# Shaping a nanobody against a cro/C1-type transcriptional regulator

The binder, a nanobody, starts out covering a surface of helices and loops on a transcriptional regulator of the HTH (helix-turn-helix) cro/C1 type. Greasy patches there lie among charged side chains. The structures and binding effects that follow are computed, and however reasonable they look, none has been measured.

Target sequence: MNDENTKRIFSKNLNYYLSLNNKQQNEVAKDIGENPSTLNMWCKGNSMPGLGKVQKLADYFKIGKSDLLDEKLDSDATVDASILANVELMDFIKMYNSLPVDDKSAIRQIVISLHEKNKAEPN

Starting nanobody: DVQLQESGGGLVQAGGSLRLSCAASGSIFFFNLMGWWRQAPGKEREFVARIINVVRRGLADSVKGRFTISIDSAENTLALQMNRLKPEDTAVYYCFARGSEDYWGQGTQVTVSS

Structure prediction before any mutation:
């Protein structure tokens, strides 16, 4: 087991899911009953949780344990044919995917906020 | 509120295939995650597959190579193609969506006979 590579992969994945869910480290720590400094060490790649804690995080983010433990590959991001036929959506997806993590988080917050505002009136 | 409705469950012989669909009353493009969970009798609900931002697919290790998760944007549905089914896949399958809130479907029964 390569502990440094494992910590690096876990750290990258954990930070990704924090951003995806618009969560700060201290929020997640509180929600899963974990010490904020311990979660910070996981996010910095300085330590790894045990498998029980990995499962708890997976459950929290509604993902599988492999989503936290396995390295993400560019080939894992694939687009269904029905989406590929929508040129404007594909352009948006490409631009969004190229953004840094913090910028992606900001865009998701805007989209979610507007969606909630309009969810009672489908177009 | 968003409502999720599963369909496509049923009885199938081992080695067979089923395709589950999940219709959403709201736009699927604004969920940051959609997916499928399942629950066998006497067991806890477990992760099967998810799709993030309509592009990044992920599957549980136990179903990799057999199941495929997909989006049909024209029908506004999430699908789970299940191939080479095993008796161990017998469960109630639930559709899940996460946006500002979490939404679960009512579930559809999949039974795989040996």

Numbering is sequential along each chain and follows no antibody scheme. The binder's W37, F96, R98 and W104 gather around the target's loop residue K62, while its F47 rests on neighboring I63 and G64. The binder's R50 forms a salt bridge with target D67, and its I52 lies against target Y17 and L20. Of the three binding loops, CDR1 reaches target I83, L89 and V111, CDR2 follows target A77 to D80, and CDR3 hydrogen-bonds to target N21 and Y60.

All replacements are in the binder. Each design is built from and compared with the reference, the best design so far.

## 1. F29M and R56Y

With F29M in CDR1 and R56Y in CDR2, the nanobody is predicted to bind better. Arginine 56 touched target A77, whereas tyrosine lies against S75, V79, I93 and N97, a partly greasy patch that plausibly suits a ring. Position 29 leaves target I83 and L89 and only grazes R108. The pose shifts, and binder R57 loses a hydrogen bond to target T78, though it bonds to that residue's backbone in the new pose. Neither replacement can take sole credit, and both enter the reference.

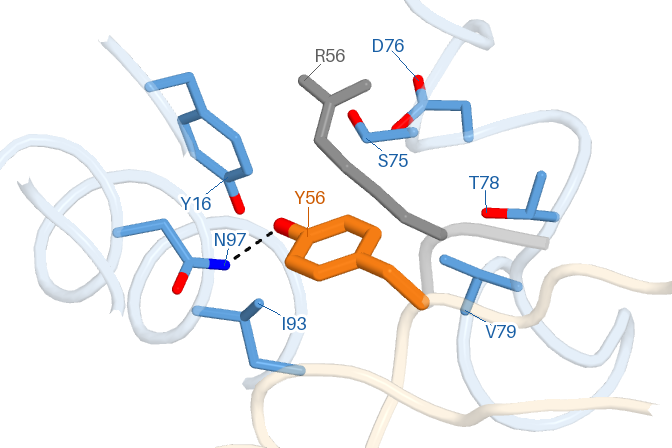
R56Y near target V79, I93 and N97, with the old side chain gray, the new one orange and target residues blue. In every panel, a dashed line is a polar contact in that particular model; a bond that most other predictions lack is treated as absent in the text.

## 2. Y56S and R98N

Y56S in CDR2 and R98N in CDR3 give a design predicted to bind worse. It cannot be placed reliably on the target, so its contacts are unknown. Serine is probably too small to span tyrosine's patch, and asparagine may fall short of arginine's hydrogen bonds to target N21 and the Y60 backbone. The reference stands.

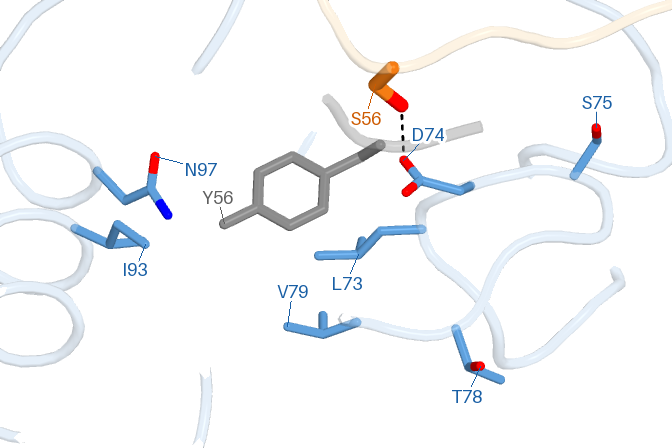
Y56S among target S75, V79, I93 and N97.

## 3. L33V, R50P and R57N

Combining L33V in CDR1 with R50P and R57N in CDR2 yields a nanobody predicted to bind much worse, with no dependable pose. Proline cannot keep the salt bridge to target D67 and may distort the backbone. Shortening R57 also risks its bond to target T78, while L33 only brushed target F61 to I63. All three replacements are dropped.

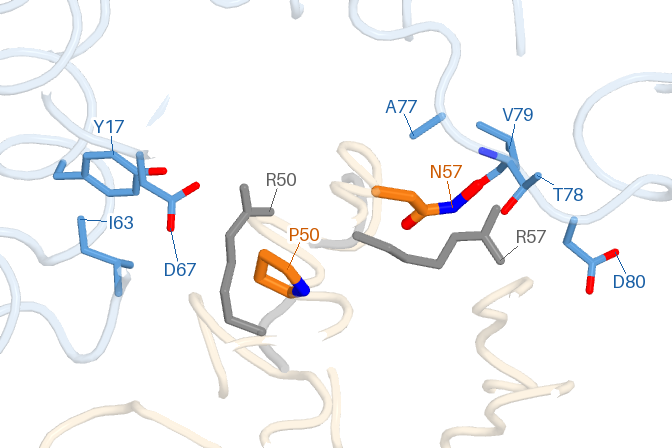
R57N and R50P with target D67, T78 and D80.

## 4. I52L, Y56M and F96D

The design carrying I52L and Y56M in CDR2 and F96D in CDR3 is predicted to bind much worse, and its placement is uncertain. Aspartate might seem a natural partner for target K62, but phenylalanine offers a flat face for lysine's long hydrocarbon stem. Losing that may hurt, as may reshaping I52 against target Y17 and L20 or removing the Y56 ring. The reference is unchanged.

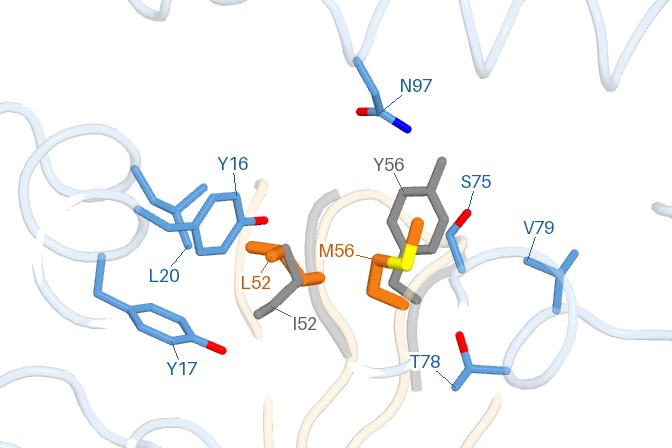
Y56M and I52L near target Y17, L20 and V79, with the variant laid onto the earlier design's pose.

## 5. M29R and F96W

M29R in CDR1 plus F96W in CDR3 is predicted to bind much worse. No trustworthy complex emerges. Arginine would bring positive charge near target R108, which methionine grazed, and tryptophan may crowd target K62. Neither is kept.

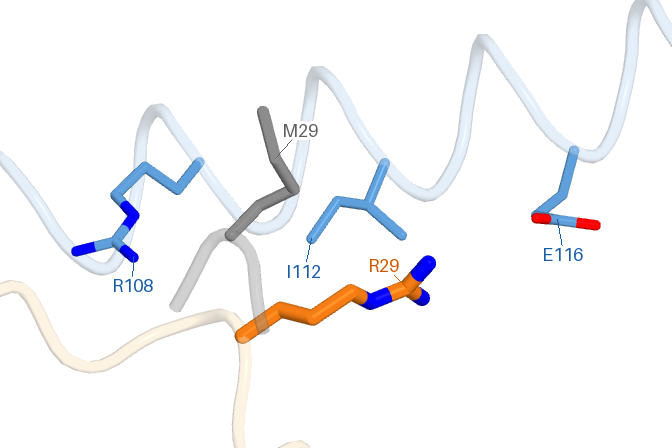
M29R near target R108, I112 and E116.

## 6. V54L and V55N

After the CDR2 replacements V54L and V55N, the nanobody is predicted to bind worse. Position 54 has no consistent target contact either way. Valine 55 lay against target I93, but asparagine only skims T78. As the pose shifts, binder Y56 reaches target K72, while binder F30, N53 and R57 lose their contacts with target I112, N97 and T78, respectively. These losses may outweigh the gain, and the reference stays.

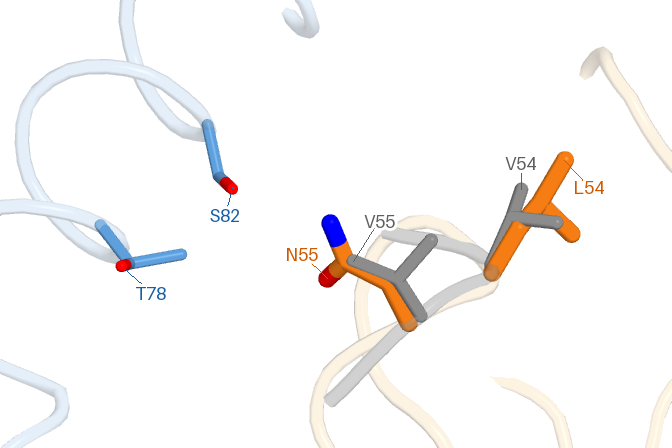
V55N and V54L near target T78 and S82, with the old binder laid onto the new pose.

## 7. R50K and N53S

R50K and N53S, both in CDR2, produce a design predicted to bind much worse, without a credible pose. Lysine keeps the charge but lacks arginine's forked tip, which suits a carboxylate such as target D67. Serine may be too short for asparagine's hydrogen bond to target N97. Either could matter, and both are discarded.

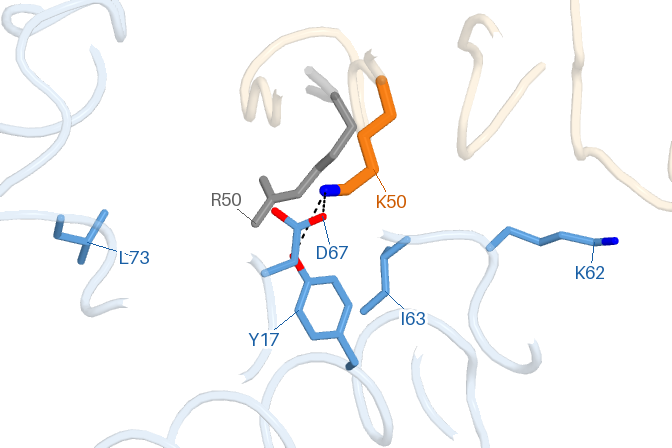
R50K with target Y17, I63 and D67.

## 8. F30Y, Y56V and R98K

The nanobody is predicted to bind much worse with F30Y in CDR1, Y56V in CDR2 and R98K in CDR3. Its position is unresolved. Tyrosine adds a hydroxyl where phenylalanine met target Q109 and I112, valine shrinks position 56, and lysine retains the like charge near target K62 while offering fewer ways to hydrogen-bond. None carries forward.

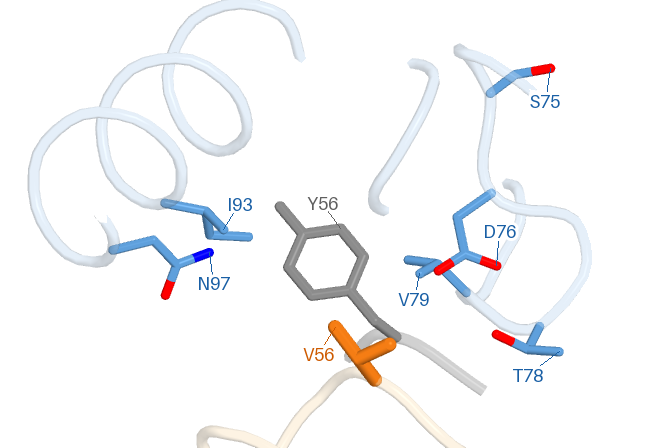
Y56V near target V79, I93 and N97.

## 9. N32D and F96L

Pairing N32D in CDR1 with F96L in CDR3 gives a variant predicted to bind much worse, with no reliable placement. Asparagine hydrogen-bonded to the backbone of target L20, probably as a donor, a role charged aspartate cannot fill. Leucine stays greasy but removes the ring beside target K62. The reference holds.

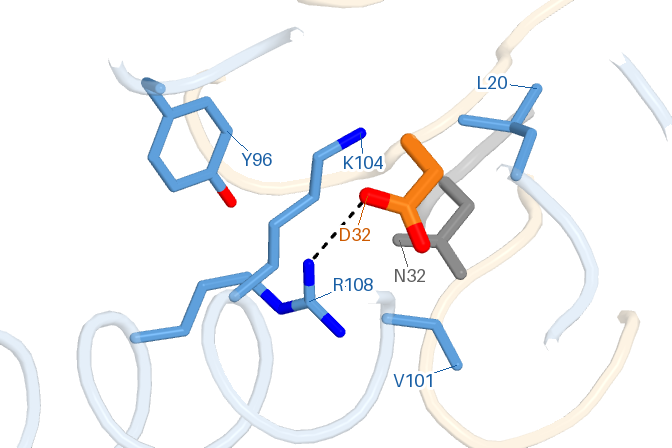
N32D near target L20, K104 and R108.

## 10. M29F, N53G and R98N

M29F, N53G and R98N, one in each CDR, are together predicted to bind much worse. The binding arrangement is uncertain. Phenylalanine restores the starting residue near target R108, glycine removes the side chain bonded to target N97, and asparagine again shortens the reach toward target N21 and Y60. Lost hydrogen bonds are a plausible cause, and the design is set aside.

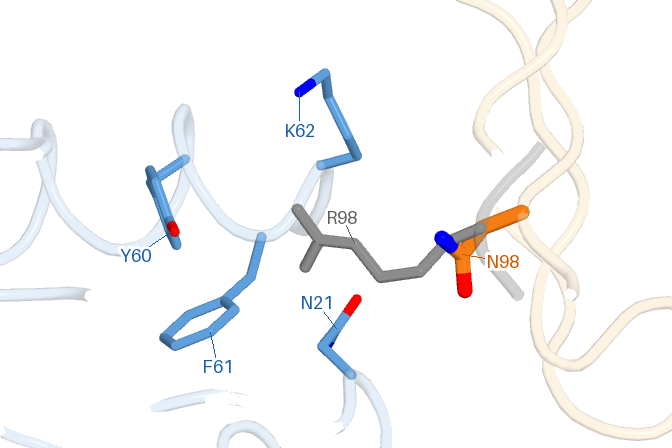
R98N with target N21, Y60 and K62.

## 11. Y56V and F96L

With Y56V in CDR2 and F96L in CDR3, the design is predicted to bind much worse and finds no convincing pose. Both trade rings for smaller greasy side chains, near target V79 and K62 respectively. Hydrophobicity alone seems insufficient at one or both sites. The reference remains.

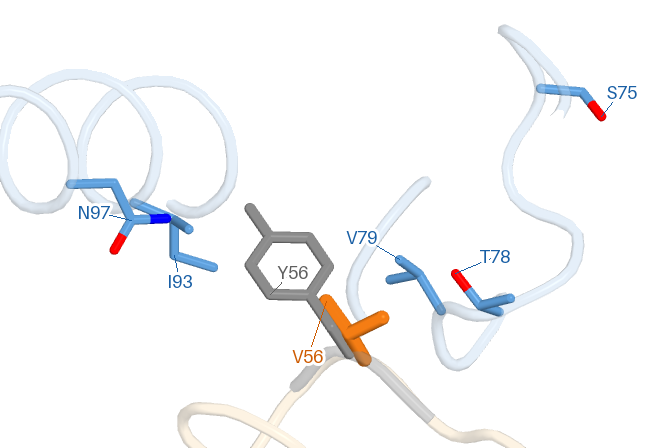
Y56V beside target S75, T78 and V79.

## 12. N53L, V55N and S100R

The nanobody bearing N53L and V55N in CDR2 and S100R in CDR3 is predicted to bind better. Asparagine 53 hydrogen-bonded to target N97. Leucine now lies against I93 and K94 and bonds to N97 through its own backbone, plausibly adding greasy contact without sacrificing the polar link. Position 55 moves from target I93 to N97, and position 100 has no lasting contact before or after.

The pose shifts, bringing binder M29 against target K94 and M95, with a backbone hydrogen bond to K94. Binder F30 leaves target I112, and binder R57 loses its bond to target T78. V55N also appeared in design 6, so its effect may depend on its companions. All three join the reference.

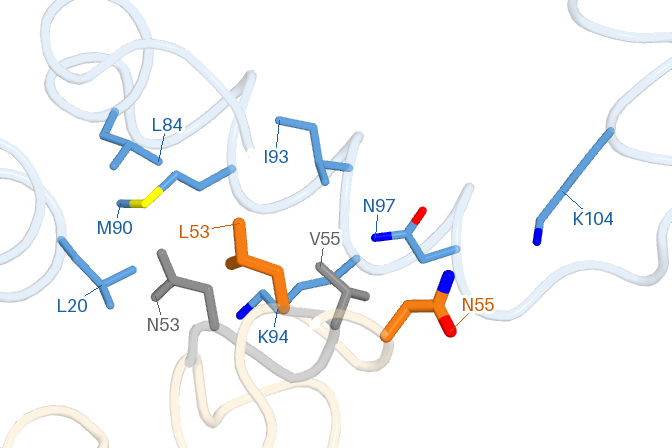
N53L and V55N near target I93, K94 and N97.

## 13. F30V and V54L

F30V in CDR1 with V54L in CDR2 is predicted to bind better. Position 30 only brushes target K94 either way. Valine 54 touched target K94, N97 and S98, leucine retains just K94, and binder R50 loses contact with target I63. These contacts do not explain the gain. The pair becomes part of the reference.

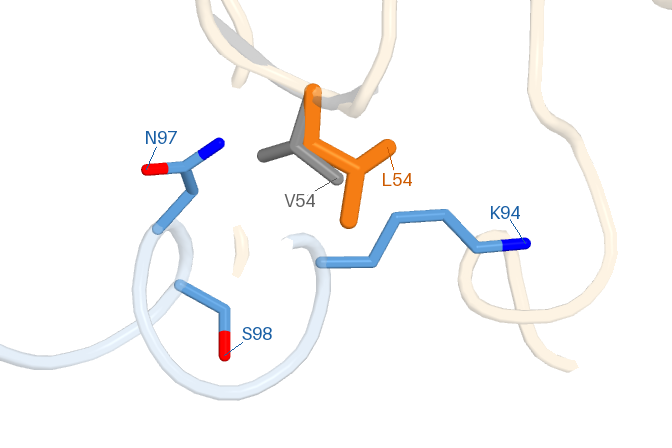
V54L beside target K94, N97 and S98.

## 14. V30E, L54N and F96E

Introducing V30E, L54N and F96E, one per CDR, gives a design predicted to bind much worse, with no secure pose. Glutamates could in principle pair with target K94 and K62. However, the old residues, especially L54 and F96, offered these lysines nonpolar surfaces, which may matter more than charge. Nothing is retained.

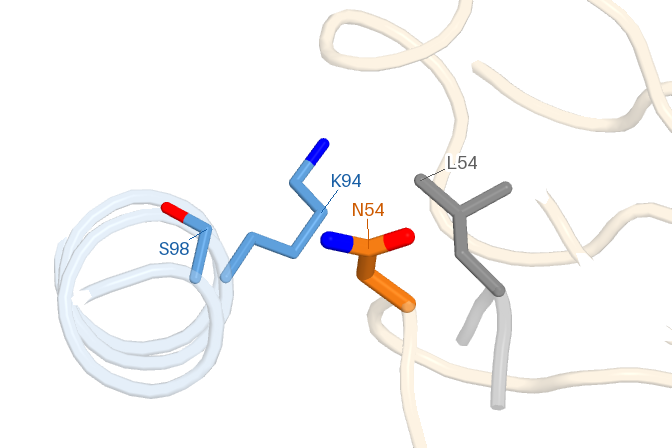
L54N near target K94 and S98.

## 15. M29Q, F31E and N32M

The CDR1 trio M29Q, F31E and N32M is predicted to bind much worse. Glutamine loses methionine's hold on target K94 and M95. Position 31 exchanges a glancing touch on K94 for a salt bridge with target K104, and position 32 trades its hydrogen bond to K94 for contact with target L20. In the shifted pose, binder R50 gains a hydrogen bond to target Y17, but binder L53 and L54 leave K94, and L53 loses its bond to N97. The new polar links apparently cannot compensate, so the reference stands.

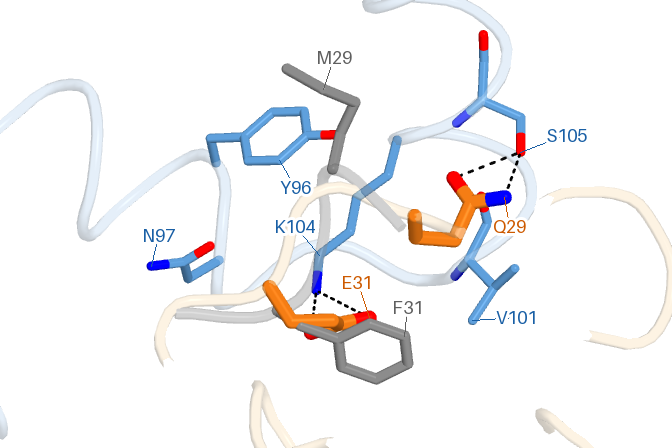
M29Q and F31E near target N97, V101 and K104, with the old binder laid onto the new pose.

## 16. L33I and R98L

With L33I in CDR1 and R98L in CDR3, the nanobody is predicted to bind much worse and cannot be positioned with confidence. Leucine 98 removes a like charge near target K62, but also the side chain bonded to N21 and Y60. Isoleucine's earlier branching may disturb the fit that L33 has against K62. Both are dropped.

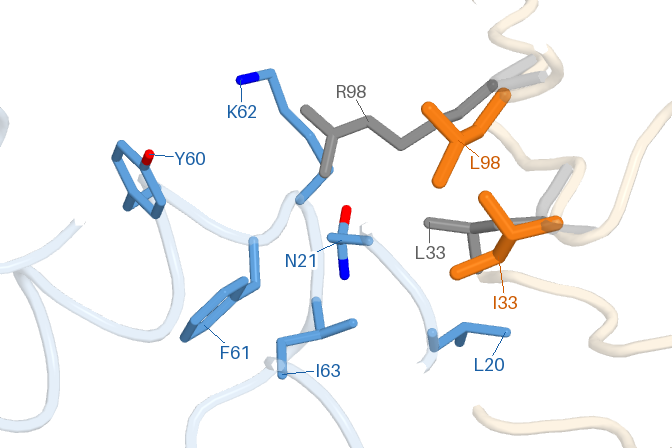
R98L and L33I around target N21, Y60 and K62.

## 17. L33I and R50Y

L33I in CDR1 alongside R50Y in CDR2 is predicted to bind much worse, with the pose left in doubt. Tyrosine cannot form the salt bridge to target D67. Since L33I recurs, an altered fit against target K62 is also a candidate cause. The reference is unchanged.

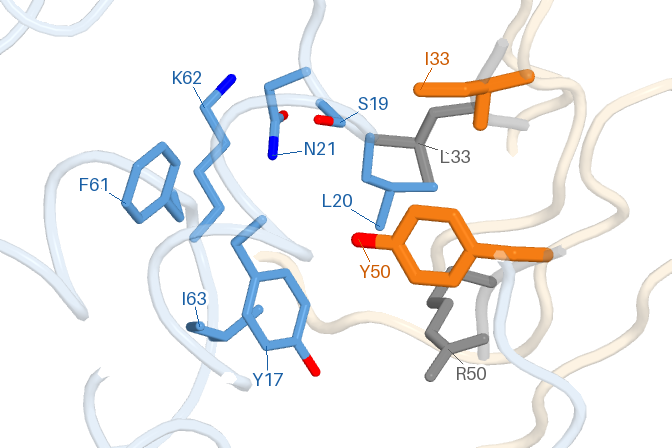
R50Y and L33I near target Y17, K62 and I63.

## 18. Y56F and R57L

The CDR2 pair Y56F and R57L is predicted to bind worse. Tyrosine rested on target T78, while phenylalanine meets D76 and V79. Position 57 only skims D76 either way. Removing a hydroxyl and a positive charge near this acidic residue may be unfavorable, although the contacts leave the cause open. Neither replacement is kept.

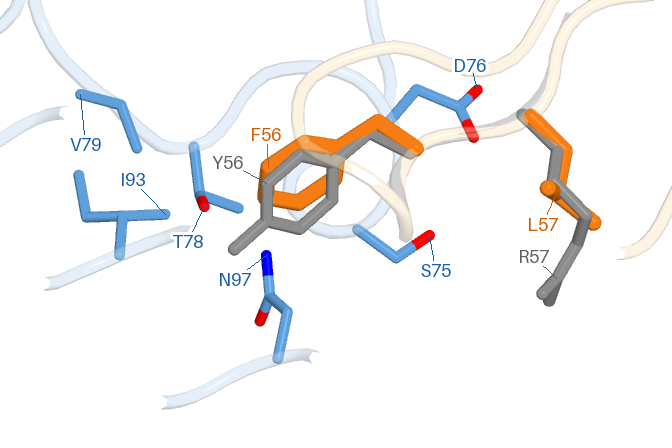
Y56F and R57L near target D76, T78 and V79.

## What this target wants from a binder

Design 13 is the best overall and is predicted to bind much better than the start, with a confidently modelled interface. It carries F29M, F30V, N53L, V54L, V55N, R56Y and S100R.

Final nanobody: DVQLQESGGGLVQAGGSLRLSCAASGSIMVFNLMGWWRQAPGKEREFVARIILLNYRGLADSVKGRFTISIDSAENTLALQMNRLKPEDTAVYYCFARGREDYWGQGTQVTVSS

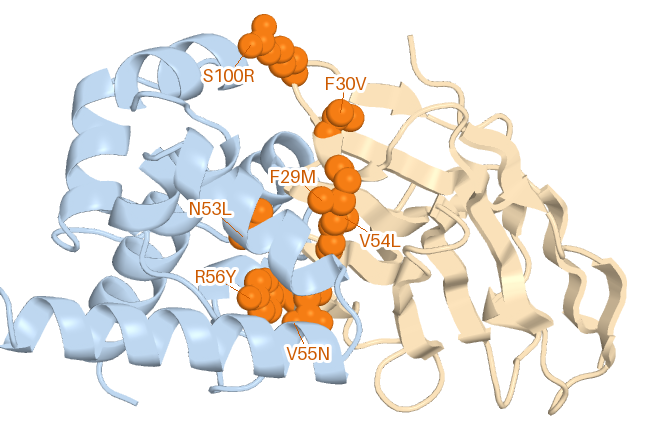
The whole final complex, with the target pale blue, the binder pale orange and side chains that differ from the start as orange spheres.

Because replacements always come in groups, single-position preferences remain inferences. The predictions favor nonpolar surfaces around two target lysines. Binder L33, W37, F96 and W104 surround K62, with F47 on adjacent I63 and G64. Binder M29, L53 and L54 cover K94, with M29 also reaching M95 and L53 reaching I93. Binder I52 supplies greasy contact with target Y17 and L20.

The favored polar partners are arginine at binder position 50 for target D67, arginine at 98 for N21 and the Y60 backbone, and asparagine at 32 for K94. Binder N55 rests against target N97, and tyrosine is preferred at 56, beside the target's T78 loop.

The predictions discourage replacing R50, F96 or R98, even conservatively, since every design that does so is predicted to bind worse. They also argue against smaller side chains at 56, and against trading the greasy cover of the target's lysines for acidic or other polar residues.